# Mutations in a minibinder against a bacterial CYTH domain protein

The target was a bacterial CYTH domain-containing protein, possibly represented by a single domain. Its binding site consisted mostly of loops, together with helical segments near the C-terminus.

Target sequence: MKEIERKFLVKGEFKSFAYQVIPILQGYLSSLPERTVRVRLYGERAYLTIKGISDAKGVSRFEWEKEISPEEARELMKICEPGVIDKSRYLIRVDAHLYEVDEFHGDNTGLILAEIELLSENEVFVKPEWLGEEVTGNPCYYNSFLVKCPYTKWMDK

Starting sequence of the 64-residue minibinder: GSIEEMVESNPKYRELYDYVKERYGERHAELFKNYVLIEVREYNMTKEQYERFIDQLYYEVFSR

Predicted complex (target, then binder):
């Protein structure tokens, strides 16, 4: 089953609609595209994710993920590349769809991004009033970008 | 410099830069350029590594 992800900025109060809030801390042992190695604390759980580069046609990509202990993840975080993603993920059900609304902290403070997963490009979904501009194809809002060029530094002169 | 020349010579990079500029504005395009330069410099990428890096970004942006 193919998943399609749409990403939006947020322009309003959303927290009161959440049924769960999950703390996320994430770092990269390697952000090199040929061997991306990510450590992620996700609530009370943790994961180590390894991705290779996409094949020549961009169709498939090696992906490996294993749950690790939070203690192991915290030790691995100490040797990650500089920069972390620190955010709270709010889970909000709107009609038949789940929005994951991430409020960023630390070096990305001020950024709030909402994501929704759809079954097809043209699937109809409800856009709540707190949903702002769509930024789905904007690479500046990718985690790998935000680790290197954090949101709080976008306004430099 | 020679790094900037290598980066800007890639047609997929130019397409990505132009896409970001036209769709999201000049500020985002400059941020994207800076990000690419940071990655190339931090990893001391060869031309071949850079080409694979840009291919990956191109796929991620344009395939969805």
């Amino acid at each position: 089953m193919k998943e399609i992800e749409r990403k939006f900025l947020v322009k309003g109060e959303f927290k009161s609609f959440a049924y769960q809030v999950i703390p996320i801390l994430q770092g990269y042992l390697s952000s090199l595209p040929e061997r991306t190695v990510r450590v992620r604390l996700y609530g009370e759980r943790a994961y180590l994710t390894i991705k290779g580069i996409s094949d020549a046609k961009g169709v498939s990509r090696f992906e490996w993920e294993k749950e690790i202990s939070p203690e192991e993840a915290r030790e691995l975080m100490k040797i990650c590349e500089p920069g972390v993603i620190d955010k709270s993920r709010y889970l909000i059900r709107v009609d038949a769809h789940l929005y994951e609304v991430d409020e960023f902290h630390g070096d990305n403070t001020g950024l709030i991004l909402a994501e929704i997963e759809l079954l097809s490009e043209n699937e109809v979904f409800v856009k709540p009033e707190w949903l702002g501009e769509e930024v789905t194809g904007n690479p500046c809002y990718y985690n790998s970008f935000l680790v290197k060029c954090p949101y709080t530094k976008w306004m430099d002169k | 410099g020679s790094i900037e020349e290598m980066v800007e010579s890639n047609p997929k990079y130019r397409e990505l830069y132009d896409y970001v500029k036209e769709r999201y504005g000049e500020r985002h395009a400059e941020l994207f350029k800076n990000y690419v330069l940071i990655e190339v410099r931090e990893y001391n990428m060869t031309k071949e590594q850079y080409e694979r890096f840009i291919d990956q970004l191109y796929y991620e942006v344009f395939s969805r």

Initially, binder helix 2 lay against the target loop from Gly137 to Pro139. Helix 3 ran across target Cys140, Phe145, Lys148 and Trp154 and reached Ser31, while helix 4 met target Pro33, Ser54, Arg61 and Tyr142.

All structures and binding effects described here were computed by a prediction model, and none was measured in a laboratory. In each trial, a script applied mutations to the running best binder, beginning with the starting design.

## Trial 1

Leu31 to Gln and Glu42 to Arg made predicted binding far weaker. Binder Leu31 had rested against target Trp154, and binder Glu42 had formed a salt bridge with target Lys148. The variant could not be placed reliably and was discarded. A polar amide beside the indole and a positive charge facing the lysine were both plausible liabilities.

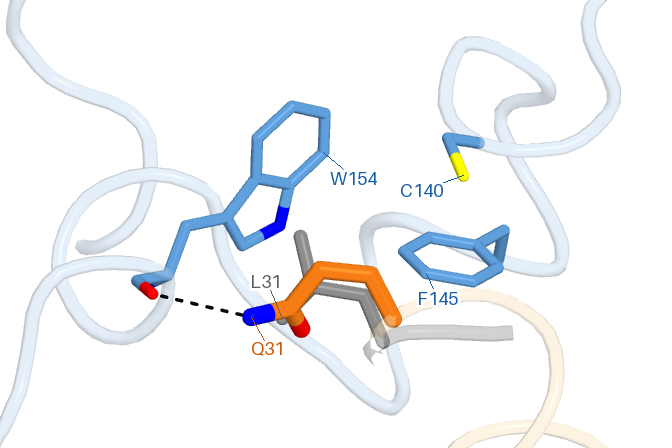
Leu31 to Gln near target Cys140, Phe145 and Trp154, with the old side chain gray, the new one orange and target residues blue. The close-ups each come from a single predicted structure, whose polar contacts are dashed; the description keeps to bonds found in a majority of the models.

## Trial 2

Arg64 to Trp left predicted binding essentially unchanged and was not retained. At the binder's C-terminus, arginine had only grazed target Lys2 and Glu121. Tryptophan settled against target Thr136 and Gly137, and binder Gln56 gained contact with target Ile53. Packing by a presumably mobile chain end may have been worth little.

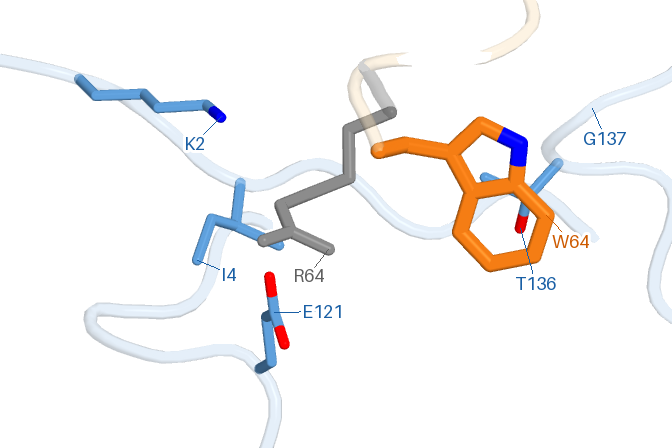
Arg64 to Trp with target Lys2, Glu121, Thr136 and Gly137.

## Trial 3

The variant carrying Tyr35 to Gly and Ile38 to Met was far inferior by the score and was dropped. In helix 3, Tyr35 had covered target Phe145, Lys148 and Cys149, a surface that glycine scarcely reached. Binder position 38 made little contact before or after. Binder Glu39 also lost its salt bridge to target Lys148. Glycine probably left a gap and loosened the helix, although it was not tested alone.

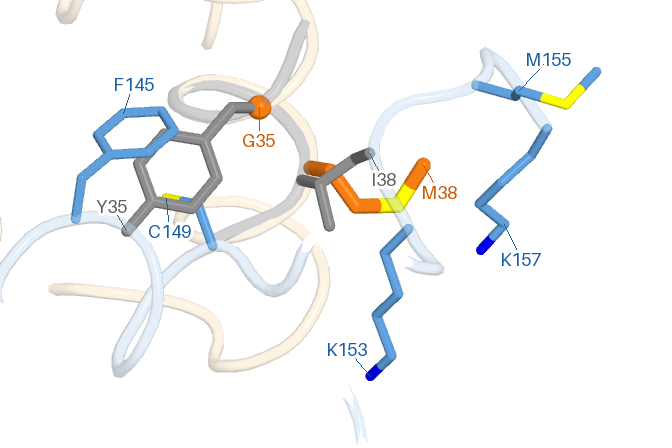
Tyr35 to Gly and Ile38 to Met near target Phe145 and Cys149, with the old binder superimposed on the new pose.

## Trial 4

Arg23 to His with Val61 to Asn weakened predicted binding, so the running best stood. Binder position 23 had no persistent target contact in either form. In helix 4, Val61 had packed against target Pro139 and Tyr142, whereas asparagine hydrogen-bonded to the tyrosine. That bond may not have repaid the loss of nonpolar packing.

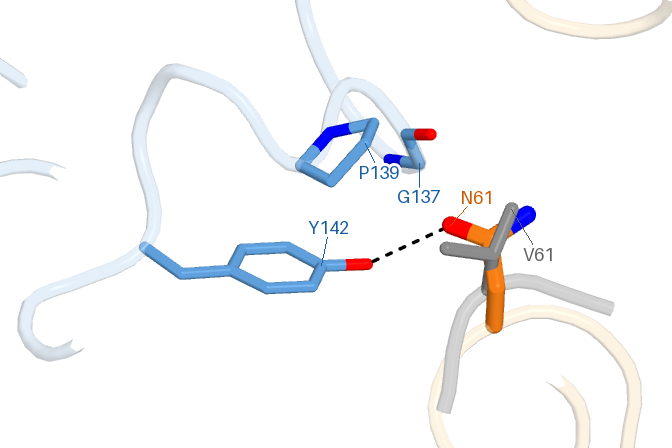
Val61 to Asn beside target Gly137, Pro139 and Tyr142.

## Trial 5

Arg23 to His alone was about equivalent by the score and was not kept. Neither side chain engaged the target steadily from this helix 2 position. The result pointed to the asparagine at binder position 61 as the likely cause of the loss in trial 4.

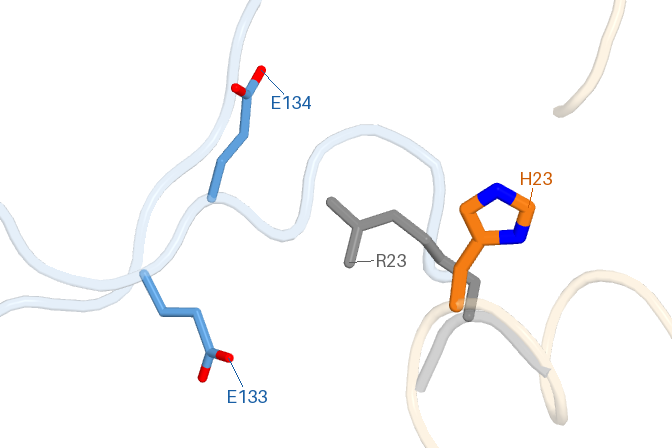
Arg23 to His with target Glu133 and Glu134.

## Trial 6

With Tyr24 to Phe, predicted binding was stronger, and this variant became the running best. The helix 2 tyrosine had lain against target Gly137 and Asn138 and hydrogen-bonded to the glycine's backbone. Phenylalanine gave up that bond, kept the packing and also reached target Val135. Removing the hydroxyl apparently let the ring sit better against the nonpolar part of this loop.

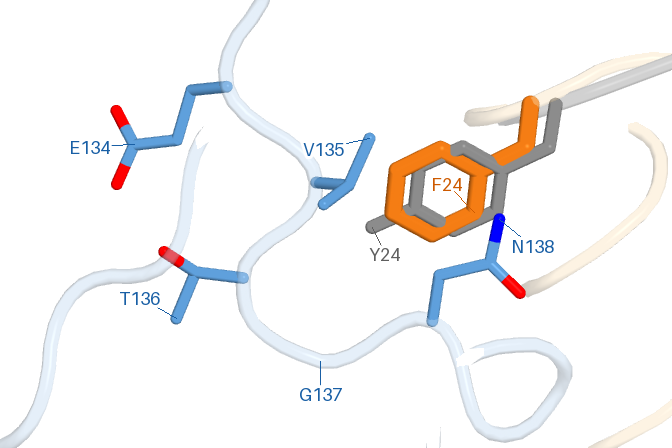
Tyr24 to Phe beside target Val135, Gly137 and Asn138.

## Trial 7

Phe24 to Tyr combined with Phe53 to Leu proved far inferior by the score and was rejected. The restored tyrosine lost contact with target Val135. In helix 4, Phe53 had leaned on target Pro33, but leucine found no stable partner, and binder Val61 parted from target Tyr142. The setback exceeded what undoing trial 6 would explain, suggesting that the leucine also carried a cost.

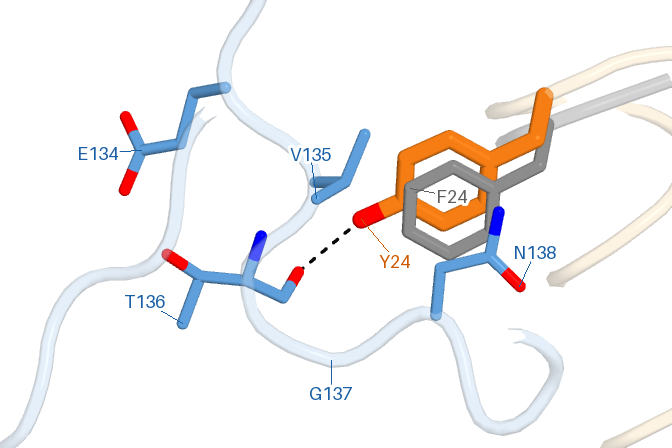
Phe24 to Tyr beside target Val135, Gly137 and Asn138.

## Trial 8

Predicted binding was much weaker after Phe32 to Asp and Glu39 to Ile, and neither was kept. From helix 3, Phe32 had contacted target Pro139, and binder Glu39 had paired with target Lys148. No dependable pose emerged. Burying a carboxylate against proline would be costly, but its effect could not be separated from that of a β-branched residue replacing the glutamate.

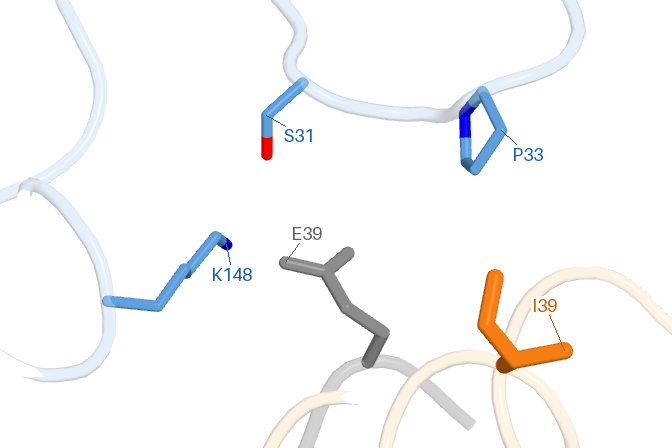
Glu39 to Ile near target Ser31, Pro33 and Lys148, with the variant superimposed on the earlier design's pose.

## Trial 9

Phe24 to Ala and Glu42 to Asp gave a design inferior by the score, which was set aside. Alanine merely brushed target Asn138, where the ring had also covered Val135 and Gly137. Binder Asp42 preserved the salt bridge to target Lys148, though binder Gln49 lost a hydrogen bond to target Glu34. The missing ring seemed the likelier cause.

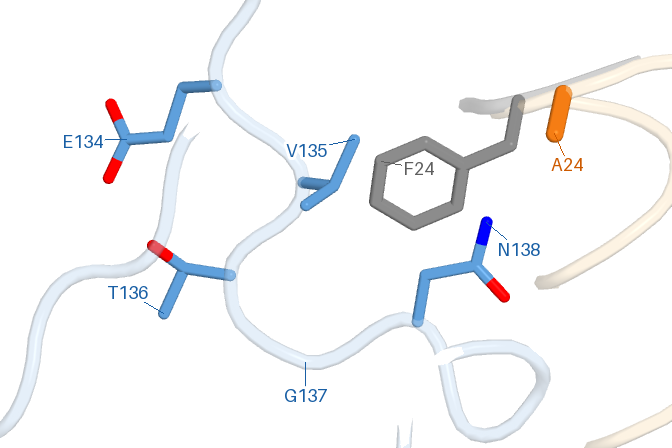
Phe24 to Ala with target Val135, Gly137 and Asn138.

## Trial 10

Tyr35 to Asn and Tyr43 to Gln sharply weakened predicted binding and were discarded. Binder Asn35 touched target Phe145 and Trp154 but lacked the tyrosine's contacts with Lys148 and Cys149. Further along helix 3, Tyr43 had hydrogen-bonded to target Ser31, Leu32 and Glu81, whereas glutamine made no lasting contact. The binder shifted, and its His28 separated from target Cys140 and Tyr141. One or both rings probably held the helix in register.

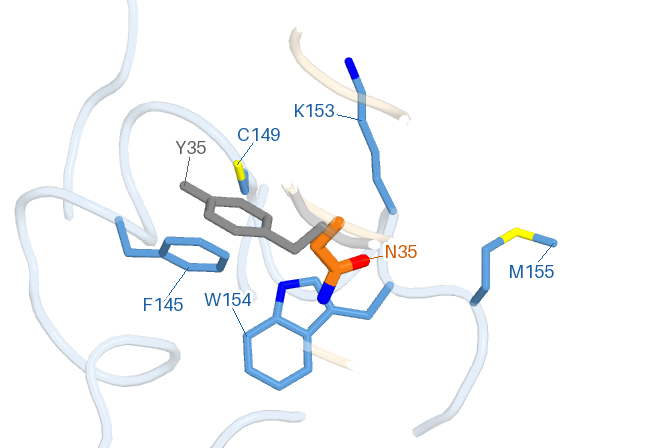
Tyr35 to Asn near target Phe145, Cys149 and Trp154, with the old binder overlaid on the new pose.

## Trial 11

Val20 to Leu with Glu39 to Met was superior by the score, and both mutations were carried forward. In helix 2, leucine kept the valine's contact with target Pro139 and extended to Asn138. Methionine still lay along target Lys148, without the salt bridge. Binder His28 gained packing against target Tyr141, while binder Phe24 and Val61 lost target Gly137 and Tyr142, respectively. Better nonpolar fit may have outweighed these losses, but neither mutation could be credited individually.

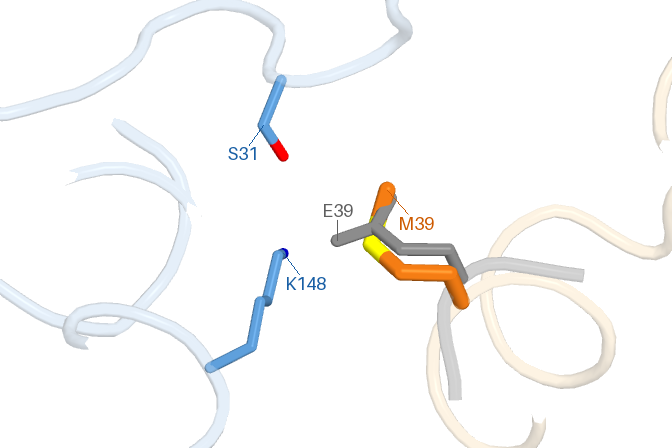
Glu39 to Met beside target Ser31 and Lys148.

## Trial 12

Tyr19 to Val and Phe53 to Ile produced far weaker predicted binding and were not adopted. In helix 2, Tyr19 had only skimmed target Thr136 and Gly137, and valine had no steady contact. Binder Ile53 retained target Pro33 and added Glu34. These contacts did not explain so large a loss.

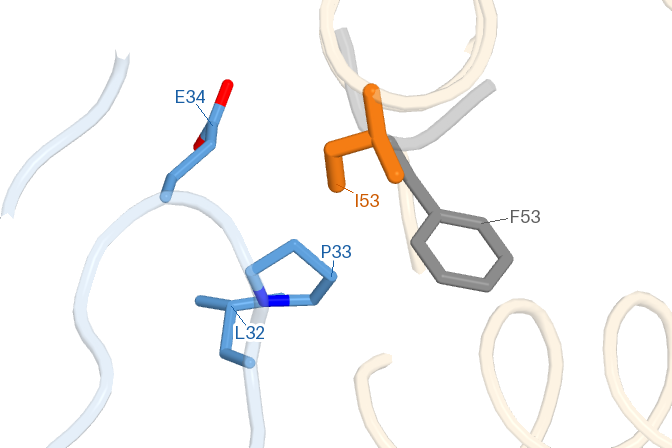
Phe53 to Ile with target Leu32, Pro33 and Glu34.

## Trial 13

Leu20 to Pro together with Tyr35 to Phe was far inferior by the score, leaving the running best in place. The leucine had contacted target Asn138 and Pro139, and the tyrosine target Phe145, Lys148 and Cys149. The variant's placement was too uncertain to assign contacts. Proline, which lacks a backbone amide hydrogen, may have disrupted helix 2, so the value of the tyrosine hydroxyl remained unresolved.

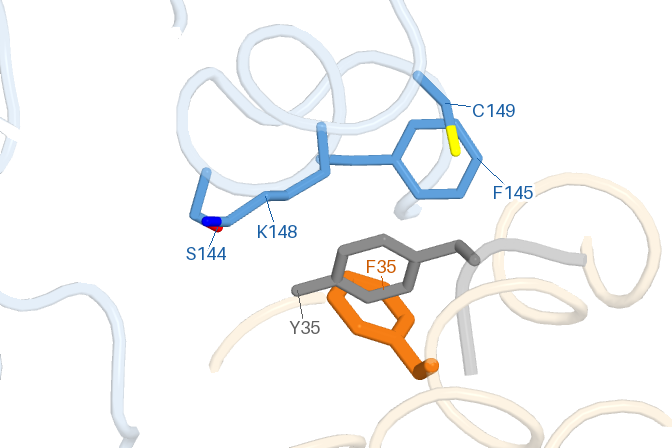
Tyr35 to Phe near target Phe145, Lys148 and Cys149, with the variant overlaid on the earlier design's pose.

## Trial 14

After Phe24 to Leu and Tyr35 to Lys, predicted binding was much weaker, and the variant was dropped. Leucine maintained the contacts with target Val135 and Asn138. Lysine left target Lys148 and Cys149, lay against Cys140, Phe145 and Trp154, and formed a salt bridge with Asp156. The binder moved, and its His28 lost the hydrogen bond to target Tyr141. The new charge may have drawn helix 3 into a poorer arrangement.

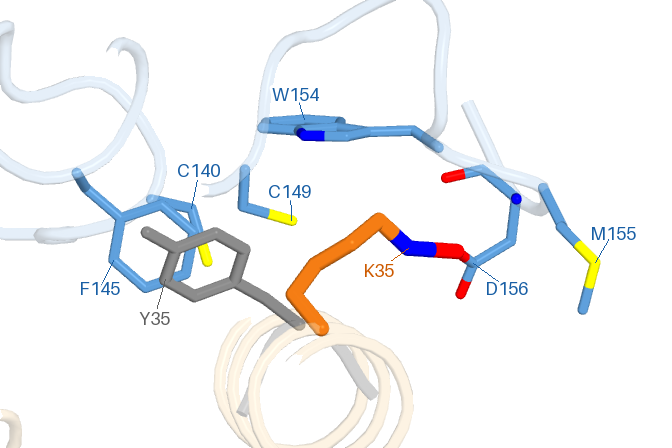
Tyr35 to Lys near target Phe145, Trp154 and Asp156, with the old binder superimposed on the new pose.

## Trial 15

The helix 4 mutations Phe53 to Tyr and Gln56 to Asp were jointly inferior by the score and were not retained. Tyrosine stayed against target Pro33. Aspartate, like glutamine, contacted target Ile53 and hydrogen-bonded to Ser54, and it added a salt bridge to target Arg61. The contacts offered no clear explanation, although desolvating the more polar groups could have been costly.

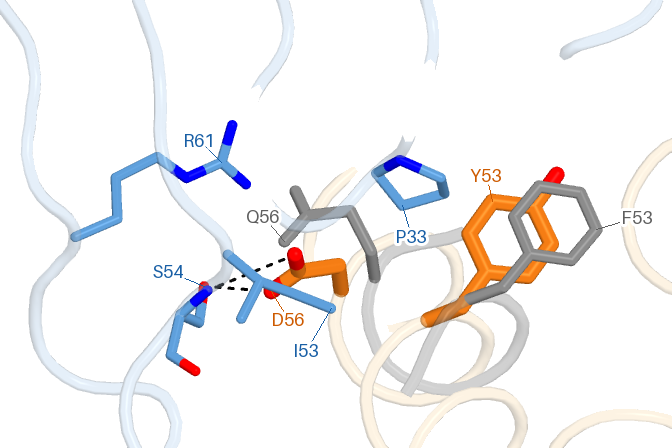
Gln56 to Asp and Phe53 to Tyr with target Pro33, Ile53, Ser54 and Arg61.

## Trial 16

Tyr35 to Arg and Phe53 to Ile greatly weakened predicted binding and were rejected. Like the earlier lysine, arginine abandoned target Lys148 and Cys149 and paired with Asp156. In the displaced pose, binder position 53 met target Lys148 instead of Pro33, and binder His28 again lost its hydrogen bond to target Tyr141. The recurrence suggested that a cation at binder position 35 misaligned the interface, though neither was tested alone.

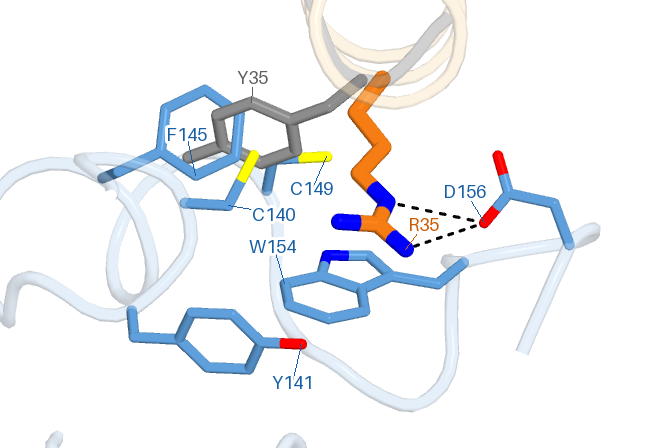
Tyr35 to Arg near target Cys140, Phe145, Trp154 and Asp156, with the old binder overlaid on the new pose.

## Trial 17

Asn34 to Arg and Tyr43 to His strengthened predicted binding, and both entered the running best. From helix 3, asparagine had made no consistent contact, whereas the longer arginine lay against target Cys149 and hydrogen-bonded to the backbone of Lys153 and Asp156. Histidine kept a hydrogen bond to target Ser31 and packing against Leu32, but lost the bond to Glu81. The arginine's reach was a plausible source of the gain, although the mutations were not separated.

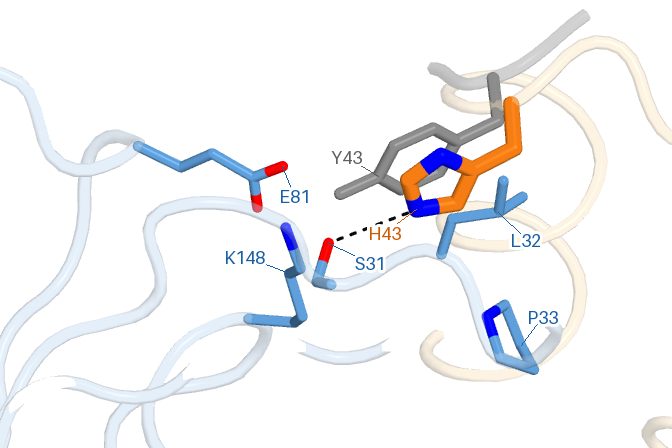
Tyr43 to His beside target Ser31, Leu32 and Glu81.

## Trial 18

Phe24 to Ile was inferior by the score and was not kept. Isoleucine retained contact with target Asn138 but lost Val135. Binder Leu20 and His28 also stopped packing against target Asn138 and Tyr141, respectively. The shorter, β-branched side chain apparently could not span the loop as the ring had.

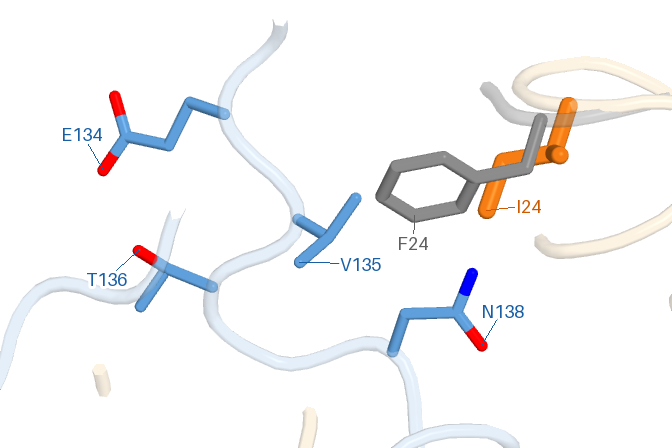
Phe24 to Ile with target Val135, Thr136 and Asn138.

## The final design and the target's preferences

The best design overall came from trial 17 and was far superior to the start by the score. It carried Val20 to Leu, Tyr24 to Phe, Asn34 to Arg, Glu39 to Met and Tyr43 to His.

Final sequence: GSIEEMVESNPKYRELYDYLKERFGERHAELFKRYVLIMVREHNMTKEQYERFIDQLYYEVFSR

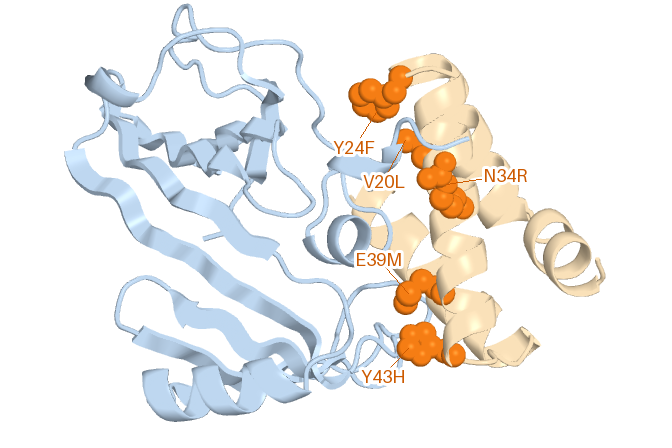
The whole final complex, with the target pale blue, the binder pale orange and side chains that differ from the start shown as orange spheres.

The predictions favored nonpolar coverage of the target loop from Val135 to Pro139, supplied by binder Leu20, Phe24, Phe32 and Val61. The evidence was cleanest at position 24, where phenylalanine surpassed both tyrosine and isoleucine in single mutations. Favored designs also kept aromatic residues at binder positions 35 and 53, the first against target Phe145, Lys148 and Cys149 and the second against target Pro33. Binder Leu31 and Met39 added nonpolar contact with target Trp154 and Lys148, respectively.

Around this core, the preferred model placed hydrogen-bonding side chains: binder His28 at target Tyr141, binder His43 at target Ser31, binder Gln56 at target Ser54, and binder Arg34 at the target's C-terminal backbone. Acidic binder residues 42 and 60 complemented target Lys148 and Arg61, respectively.

The features to avoid were inferred mostly from paired mutations and were therefore less certain. The predictions disfavored small or positively charged residues at binder position 35, replacement of its Phe53, polar residues at positions 31, 32 and 61, and proline within helix 2. Variants that gained a salt bridge or hydrogen bond while losing core packing or shifting the pose were predicted to bind more weakly.